User: A tyrosine flanked by phenylalanines and glutamates sits on a helix of my target, the DUF732 domain-containing protein from Mycolicibacter.

Target: MDPGYCGARQDPLDCVPYDGPTPPPLSRGEATYLTLVRPGYSADDATLLRIGRGTCNMLRGGTSSNYVVKDIASHLQTPQADAAHLLNAANAQICPDLTIGPDGVARRFSDRSDSYNIGYREGVEPKFLEYINEFGESPEHLCREMSDTRRDVKLGGNPNIDPADYVRGCLAGIRDARKSTEPPHR

Starting minibinder: MTKEKREELKELLEAIPSEDLDKLLELTDKFIDEDFENDPEVKAKFEAIIKKGQEALKEIEKQGKTKESKKAKHKLFLAIFNEFLDLIS

This is the structural model for those sequences.
């Protein structure tokens, strides 16, 4: 831990001596993150902020979310469920540009095209069309339901997937899968 | 893992009938034992997906055998199937 960092609520003169650069001011997301996690931990704001920033750095570096949860749990000596809540708060508030995929690896969403591509890749697979044919469900209804499932954290999903872009890609994928299985026009 | 092995696993996954979640989970357990023994990070990801899938299946089965639970099982199959494809891609 960096002993020179103090939380925003502490008088700098009451902190341990700090001989490094002035700490950067809190972003709005960092302040919100601290509000969300502070009640659940005995660590001070400086420690929680360092861990939250470190979480985002590890995610940016390609470290899996499962490993990051274990790392947080070790640093704070807390159950992994509590560490997962901290990871989710840090991801949502400090690094909202990162989306944790189904493999646990975070990727930058710089625009909404990644949600479209995920939807398309899944919708073009024959198994979506098989589901539609078996249950008589509209492609739009299936795509909306699969968007909800793919965003469900309990199933390892990514809550940062944009539902509208996913559905748009999913519909395009199903349309292309249907073209592959339809007889040629006469 | 090699490109050839990756394609082999993809073909095996694609061959599983769409509603057969038990077969999907069984096949991926076999991957863990035979194909990923020396790749602990990939192995751990497969194990986590299988565990989450089994837990979700138990919750669905608590609802009994209904039209809604049958559709929920099939959607769970699609979600897990796609996670495995992403992992081996």
């Amino acid at each position: 831990m960096d002993p020179g960092y103090c939380g925003a609520r502490q008088d700098p003169l009451d902190c341990v001596p700090y001989d490094g650069p002035t700490p950067p001011p809190l972003s709005r997301g960092e302040a919100t993150y601290l509000t969300l996690v502070r009640p659940g931990y005995s660590a001070d704001d400086a420690t929680l902020l360092r861990i939250g920033r470190g979480t985002c750095n590890m995610l940016r570096g390609g470290t899996s979310s499962n490993y990051v949860v274990k790392d947080i749990a070790s640093h704070l000596q807390t159950p992994q469920a509590d560490a997962a809540h901290l990871l989710n708060a840090a991801n949502a508030q400090i690094c909202p540009d990162l989306t944790i995929g189904p493999d646990g690896v975070a990727r930058r969403f710089s625009d909404r095209s990644d949600s479209y591509n995920i939807g398309y890749r899944e919708g073009v697979e024959p198994k979506f069309l098989e589901y539609i044919n078996e249950f008589g469900e509209s492609p739009e209804h299936l795509c909306r339901e699969m968007s909800d499932t793919r965003r469900d954290v309990k199933l390892g999903g990514n809550p940062n997937i944009d539902p509208a872009d996913y559905v748009r890609g999913c519909l395009a994928g199903i349309r292309d899968a249907r073209k592959s299985t339809e007889p040629p026009h006469r | 893992m090699t490109k050839e092995k990756r394609e082999e696993l993809k073909e095996l996954l694609e061959a599983i009938p769409s509603e057969d979640l038990d077969k999907l989970l069984e096949l991926t357990d076999k991957f863990i034992d035979e194909d990923f023994e020396n790749d602990p990070e990939v192995k751990a990801k497969f194990e986590a997906i299988i565990k989450k899938g089994q837990e979700a299946l138990k919750e669905i089965e608590k609802q009994g055998k209904t039209k809604e639970s049958k559709k929920a099982k099939h959607k769970l199959f699609l979600a897990i199937f796609n996670e495995f494809l992403d992992l081996i891609s």

What does L78E do to the binder?

Expert: All structures and binding changes here come from computation, not measurement. With L78E, predicted affinity decreases. Helix 4 trades a hydrophobic side chain for an acid, but neither design docks reliably, so contacts cannot explain the loss.

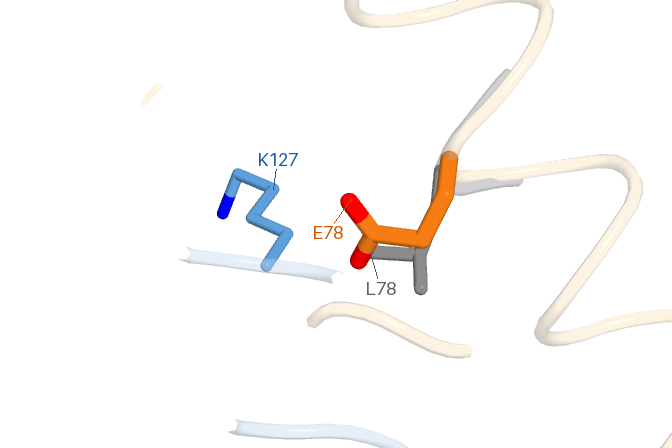
L78E near target K127, with the old binder overlaid on the new pose, the old side chain gray, the new orange and target residues blue. Only one of the repeated predictions is pictured each time, with dashes for its possible hydrogen bonds; the discussion ignores those that don't recur across predictions.

User: What about E19R/K70Q?

Expert: Predicted affinity stays about level. Reversing a loop charge and removing one from helix 4 leaves the placement uncertain, and the starting design remains the running best.

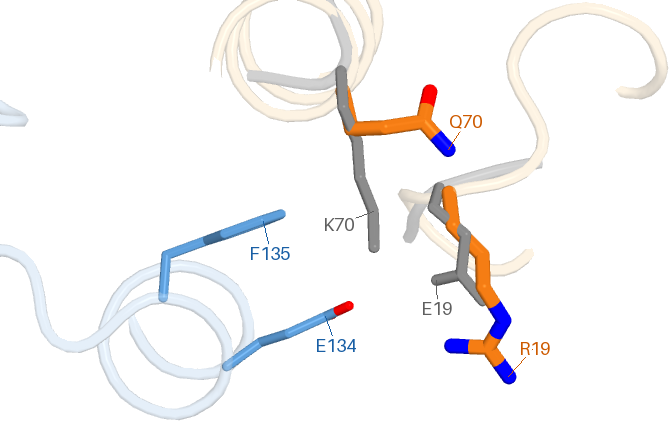
E19R/K70Q with target E134 and F135.

User: And L13R/E19R/E83Y?

Expert: This design decreases predicted affinity. It puts arginines in helix 1 and the loop and a tyrosine in helix 4, but has no dependable pose, and no single mutation can be blamed.

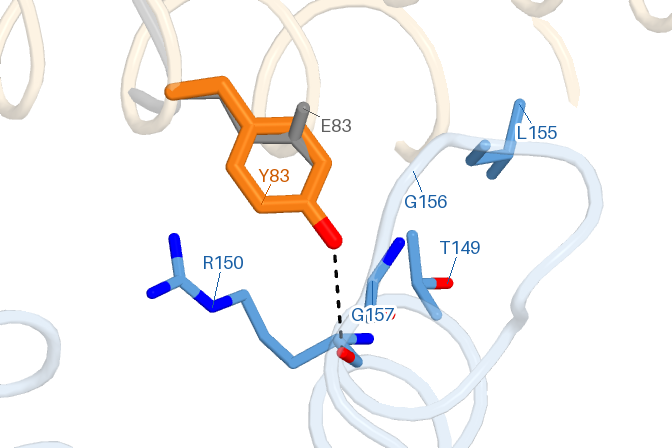
E83Y with target T149, R150, L155 and G156, the old binder overlaid on the new pose.

User: Does A79V matter?

Expert: Predicted affinity is essentially unchanged. A little more hydrophobic bulk on helix 4 does not settle how the binder docks.

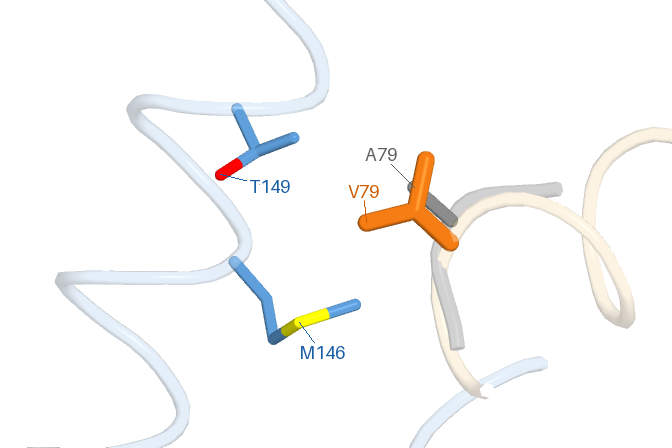
A79V with target M146 and T149.

User: How does E14K fare?

Expert: Predicted affinity increases, making this the running best. The binder now has a credible pose, with K14 in helix 1 forming a backbone hydrogen bond to target K127. That bond need not require lysine, so the benefit may come from replacing a negative charge with a positive one near target E125.

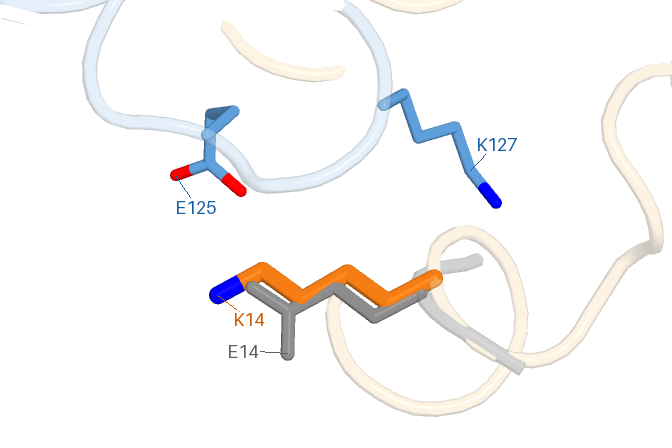
E14K with target E125 and K127.

User: What happens on adding K52E/K71A?

Expert: There is a large increase in predicted affinity, and both mutations carry forward. In helix 3, binder K52 lies against target K154 and L155; E52 keeps the K154 contact, plausibly with a more suitable charge. In helix 4, A71 gives up a salt bridge to target E137 but touches Y131 as well as F135.

Elsewhere, binder K75 takes over the bridge, binder I49 and E83 reach target G156, and binder E19 no longer crowds the like-charged target E134, although binder S18 loses its hydrogen bond to target E130. The credit cannot be divided between the mutations.

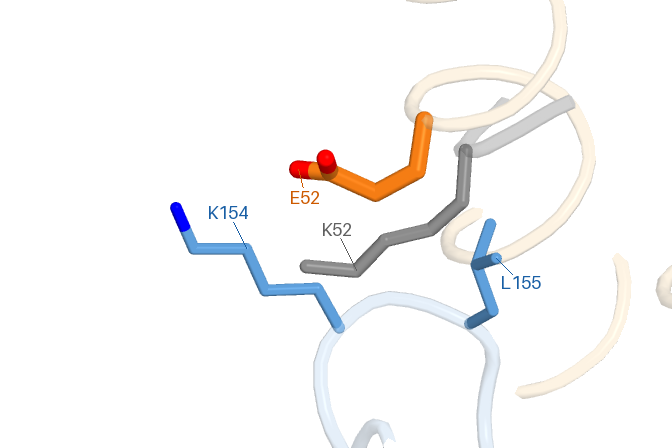
K52E with target K154 and L155.

User: And H74K?

Expert: Predicted affinity holds steady, so the histidine stays. Binder H74, in helix 4, rests on target Y131 and F135. Lysine keeps both contacts and adds a salt bridge to target E134, but binder K75 loses its bridge to target E137, perhaps cancelling the gain.

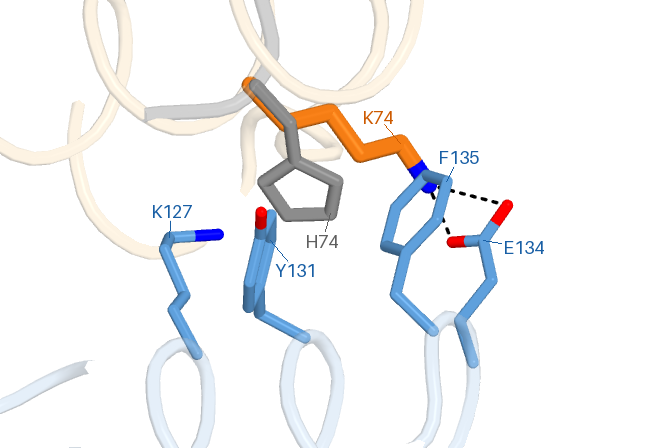
H74K with target K127, Y131, E134 and F135.

User: What does A71I/H74D do?

Expert: Predicted affinity decreases sharply. Both positions contact target Y131 and F135 in the running best, whereas this design has no reliable placement. Aspartate may be costly beside those rings and target E134, or isoleucine may be too bulky near the backbone.

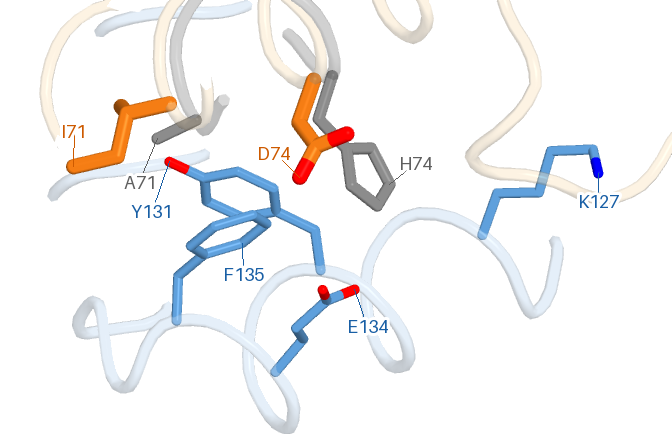
A71I/H74D overlaid on the earlier pose, with target K127, Y131, E134 and F135.

User: How about K58E/H74K/N82D?

Expert: It brings a large decrease in predicted affinity, and the docking becomes uncertain. Beforehand, binder K58 in helix 3 has no consistent partner, while N82 in helix 4 meets target E122 and R150. H74K alone is neutral, which points to the new acids or the combination. One possibility is that D82 repels target E122.

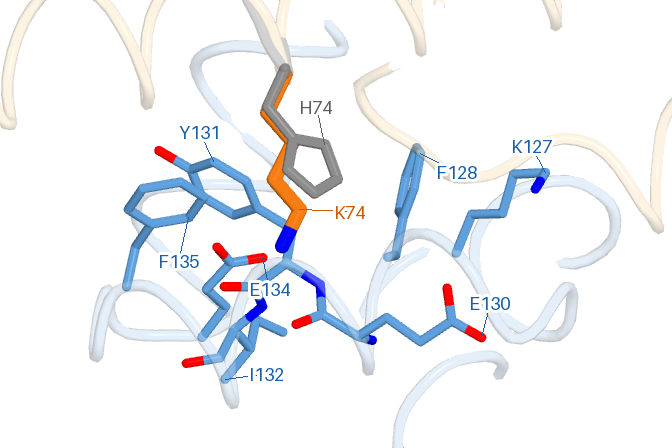
H74K in this design, overlaid on the earlier pose, with target residues including Y131, E134 and F135.

User: What comes of A56E/A71K/K75I?

Expert: Predicted affinity increases, and this design becomes the running best. In helix 4, binder K75 touches target Y131 and L142 and pairs with target E137 and E145. I75 instead lies against target Y131 and M146, while the restored K71 bridges to target E137 and retains F135. This may be a better division of labor, with isoleucine covering hydrophobic surface and lysine serving the acid.

Binder I80 also gains target L155, and binder A79 loses target T149. In helix 3, E56 lands near target D152, a like-charge pairing with no obvious benefit. None of the mutations is tested alone.

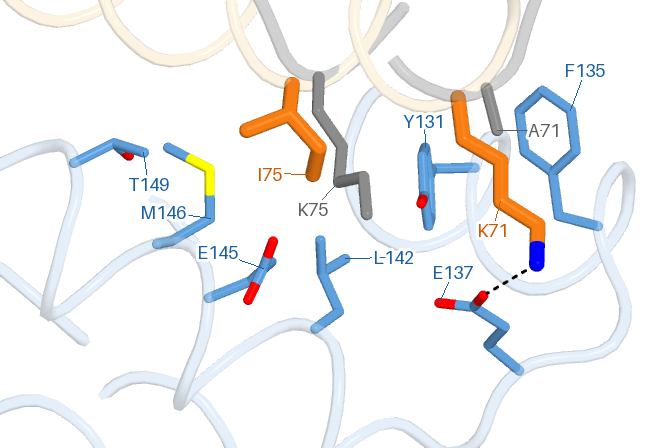
A71K/K75I with target residues including Y131, F135, E137, E145 and M146.

User: And N82S?

Expert: The serine increases predicted affinity and is kept. Like asparagine, it contacts target E122 and R150, so the contacts do not explain the gain. A smaller polar group may fit more easily between those charges.

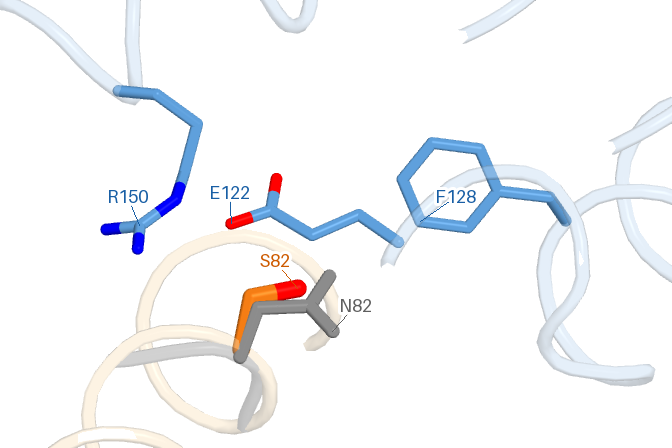
N82S with target E122, F128 and R150, the old binder overlaid on the new pose.

User: What is the effect of E41I?

Expert: Predicted affinity decreases greatly. Binder E41, in helix 3, only grazes target S65. Isoleucine nestles against target S65, V69, A84 and L87, with a backbone hydrogen bond to target N88, and binder A44 and E47 gain contacts nearby. These additions leave the loss unexplained, but show that a broader interface need not be predicted to bind more tightly.

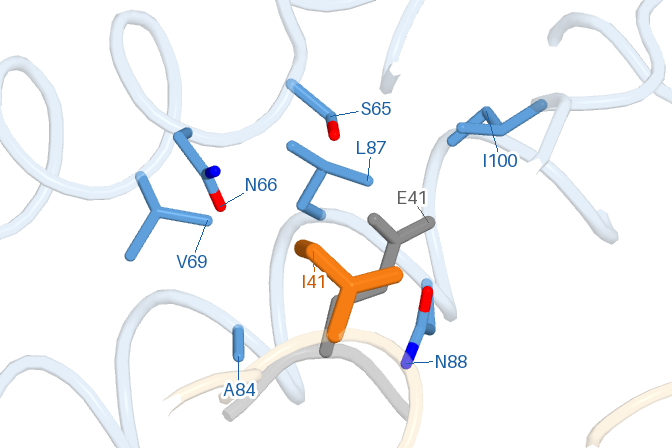
E41I with target residues including S65, V69, A84, L87 and N88.

User: How does H74F compare?

Expert: It makes no appreciable difference to predicted affinity and is not kept. Phenylalanine preserves the contacts with target Y131 and F135 and adds E130. Binder S18 also hydrogen-bonds to target E130, and binder K67 reaches target F135. Histidine apparently covers this aromatic patch well enough already.

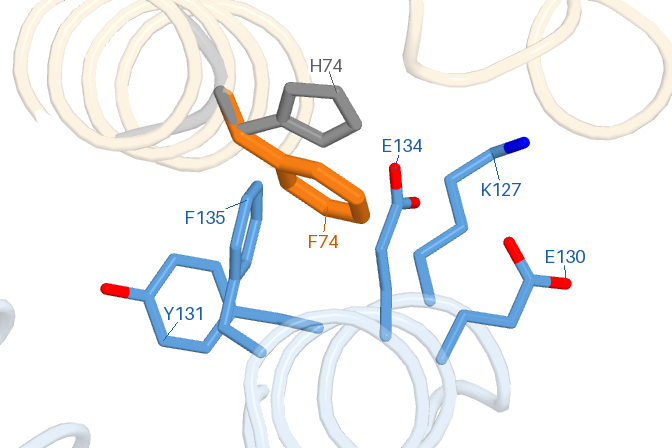
H74F with target K127, E130, Y131, E134 and F135.

User: What about F81K?

Expert: A steep decrease in predicted affinity follows. Binder F81, in helix 4, leans on target K127, which the new lysine hardly reaches. A ring can cover a lysine's hydrocarbon stem, whereas another positive charge probably repels it. Binder K14 also loses a salt bridge to target E125, and binder I80 leaves target L155, though binder K67 gains target F135.

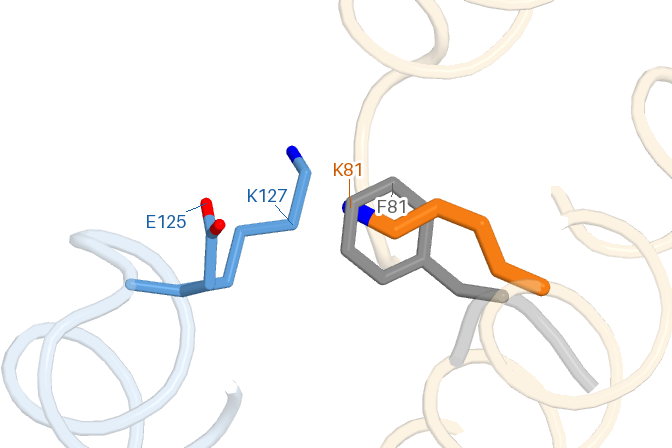
F81K with target E125 and K127.

User: And F81Y?

Expert: Predicted affinity decreases, though less than with lysine. Tyrosine retains the contact with target K127 and hydrogen-bonds to target E125, while binder K14 loses its bridge to that acid. The hydroxyl may be displacing a more valuable partner.

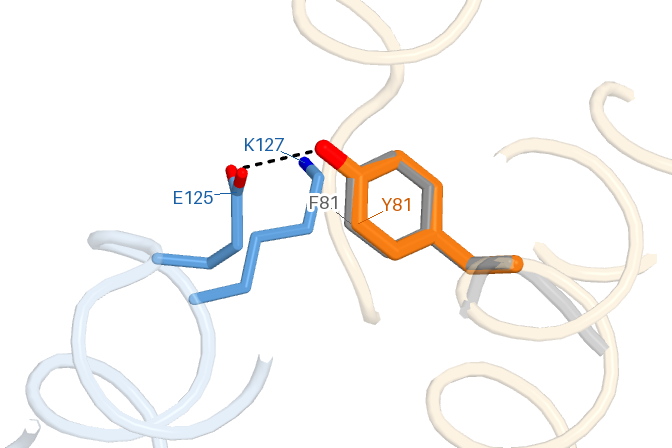
F81Y with target E125 and K127.

User: What does E83L change?

Expert: It decreases predicted affinity by a wide margin. Binder E83, in helix 4, forms a salt bridge with target R150 and touches G156; leucine merely brushes the arginine. Losing that charge pair is a likely cause, but the effects spread. Binder K14, I49 and L76 lose target E125, G156 and L155, respectively, and new contacts from binder S18 and L78 evidently do not compensate.

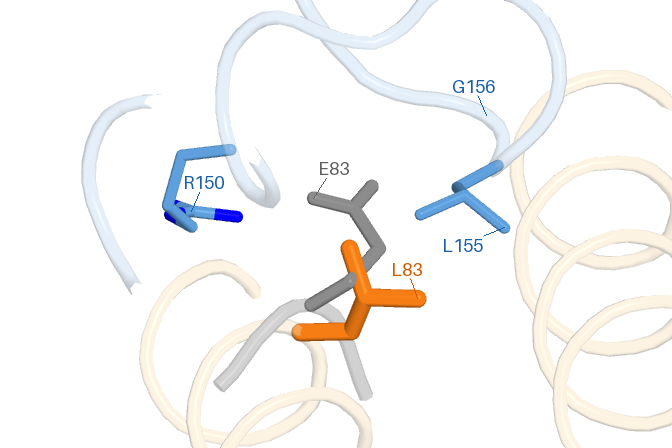
E83L with target R150, L155 and G156.

User: Which design is best overall, and what does this target want?

Expert: The best carries E14K/K52E/A56E/K75I/N82S, with position 71 back at its original lysine. Its predicted affinity is far above that of the start, and its interface is confidently modelled.

Its sequence: MTKEKREELKELLKAIPSEDLDKLLELTDKFIDEDFENDPEVKAKFEAIIKEGQEELKEIEKQGKTKESKKAKHILFLAIFSEFLDLIS

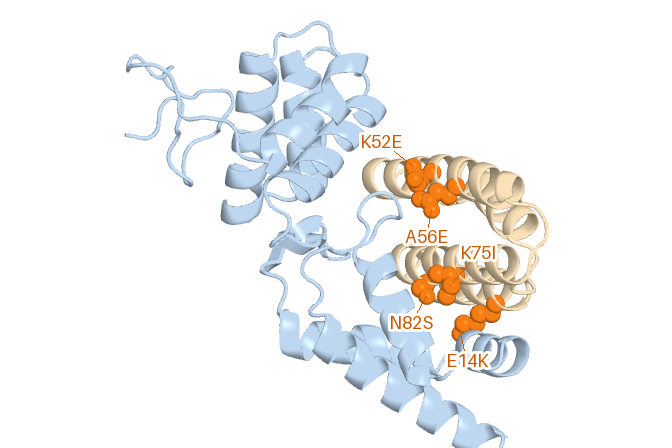
The whole complex, with the target pale blue, the binder pale orange and side chains that differ from the start as orange spheres.

The predictions favor an interface carried by binder helix 4. At its hydrophobic center, binder I75 and L78 meet target Y131 and M146, while binder F77 and F81 cover target K127. Phenylalanine is preferred over tyrosine or lysine at binder position 81, whereas position 74 accepts histidine, lysine or phenylalanine. Binder I49, E52, L76 and I80 hold the target loop around L155.

Around that center, the predictions favor complementary charges: binder K14 with target E125, binder K71 with target E137, and binder E83 and D86 with target R150. Serine suits binder position 82 better than asparagine. They disfavor leucine at binder position 83, isoleucine at 41 and glutamate at 78, and possibly aspartate at 74 or 82, which appears only alongside other mutations.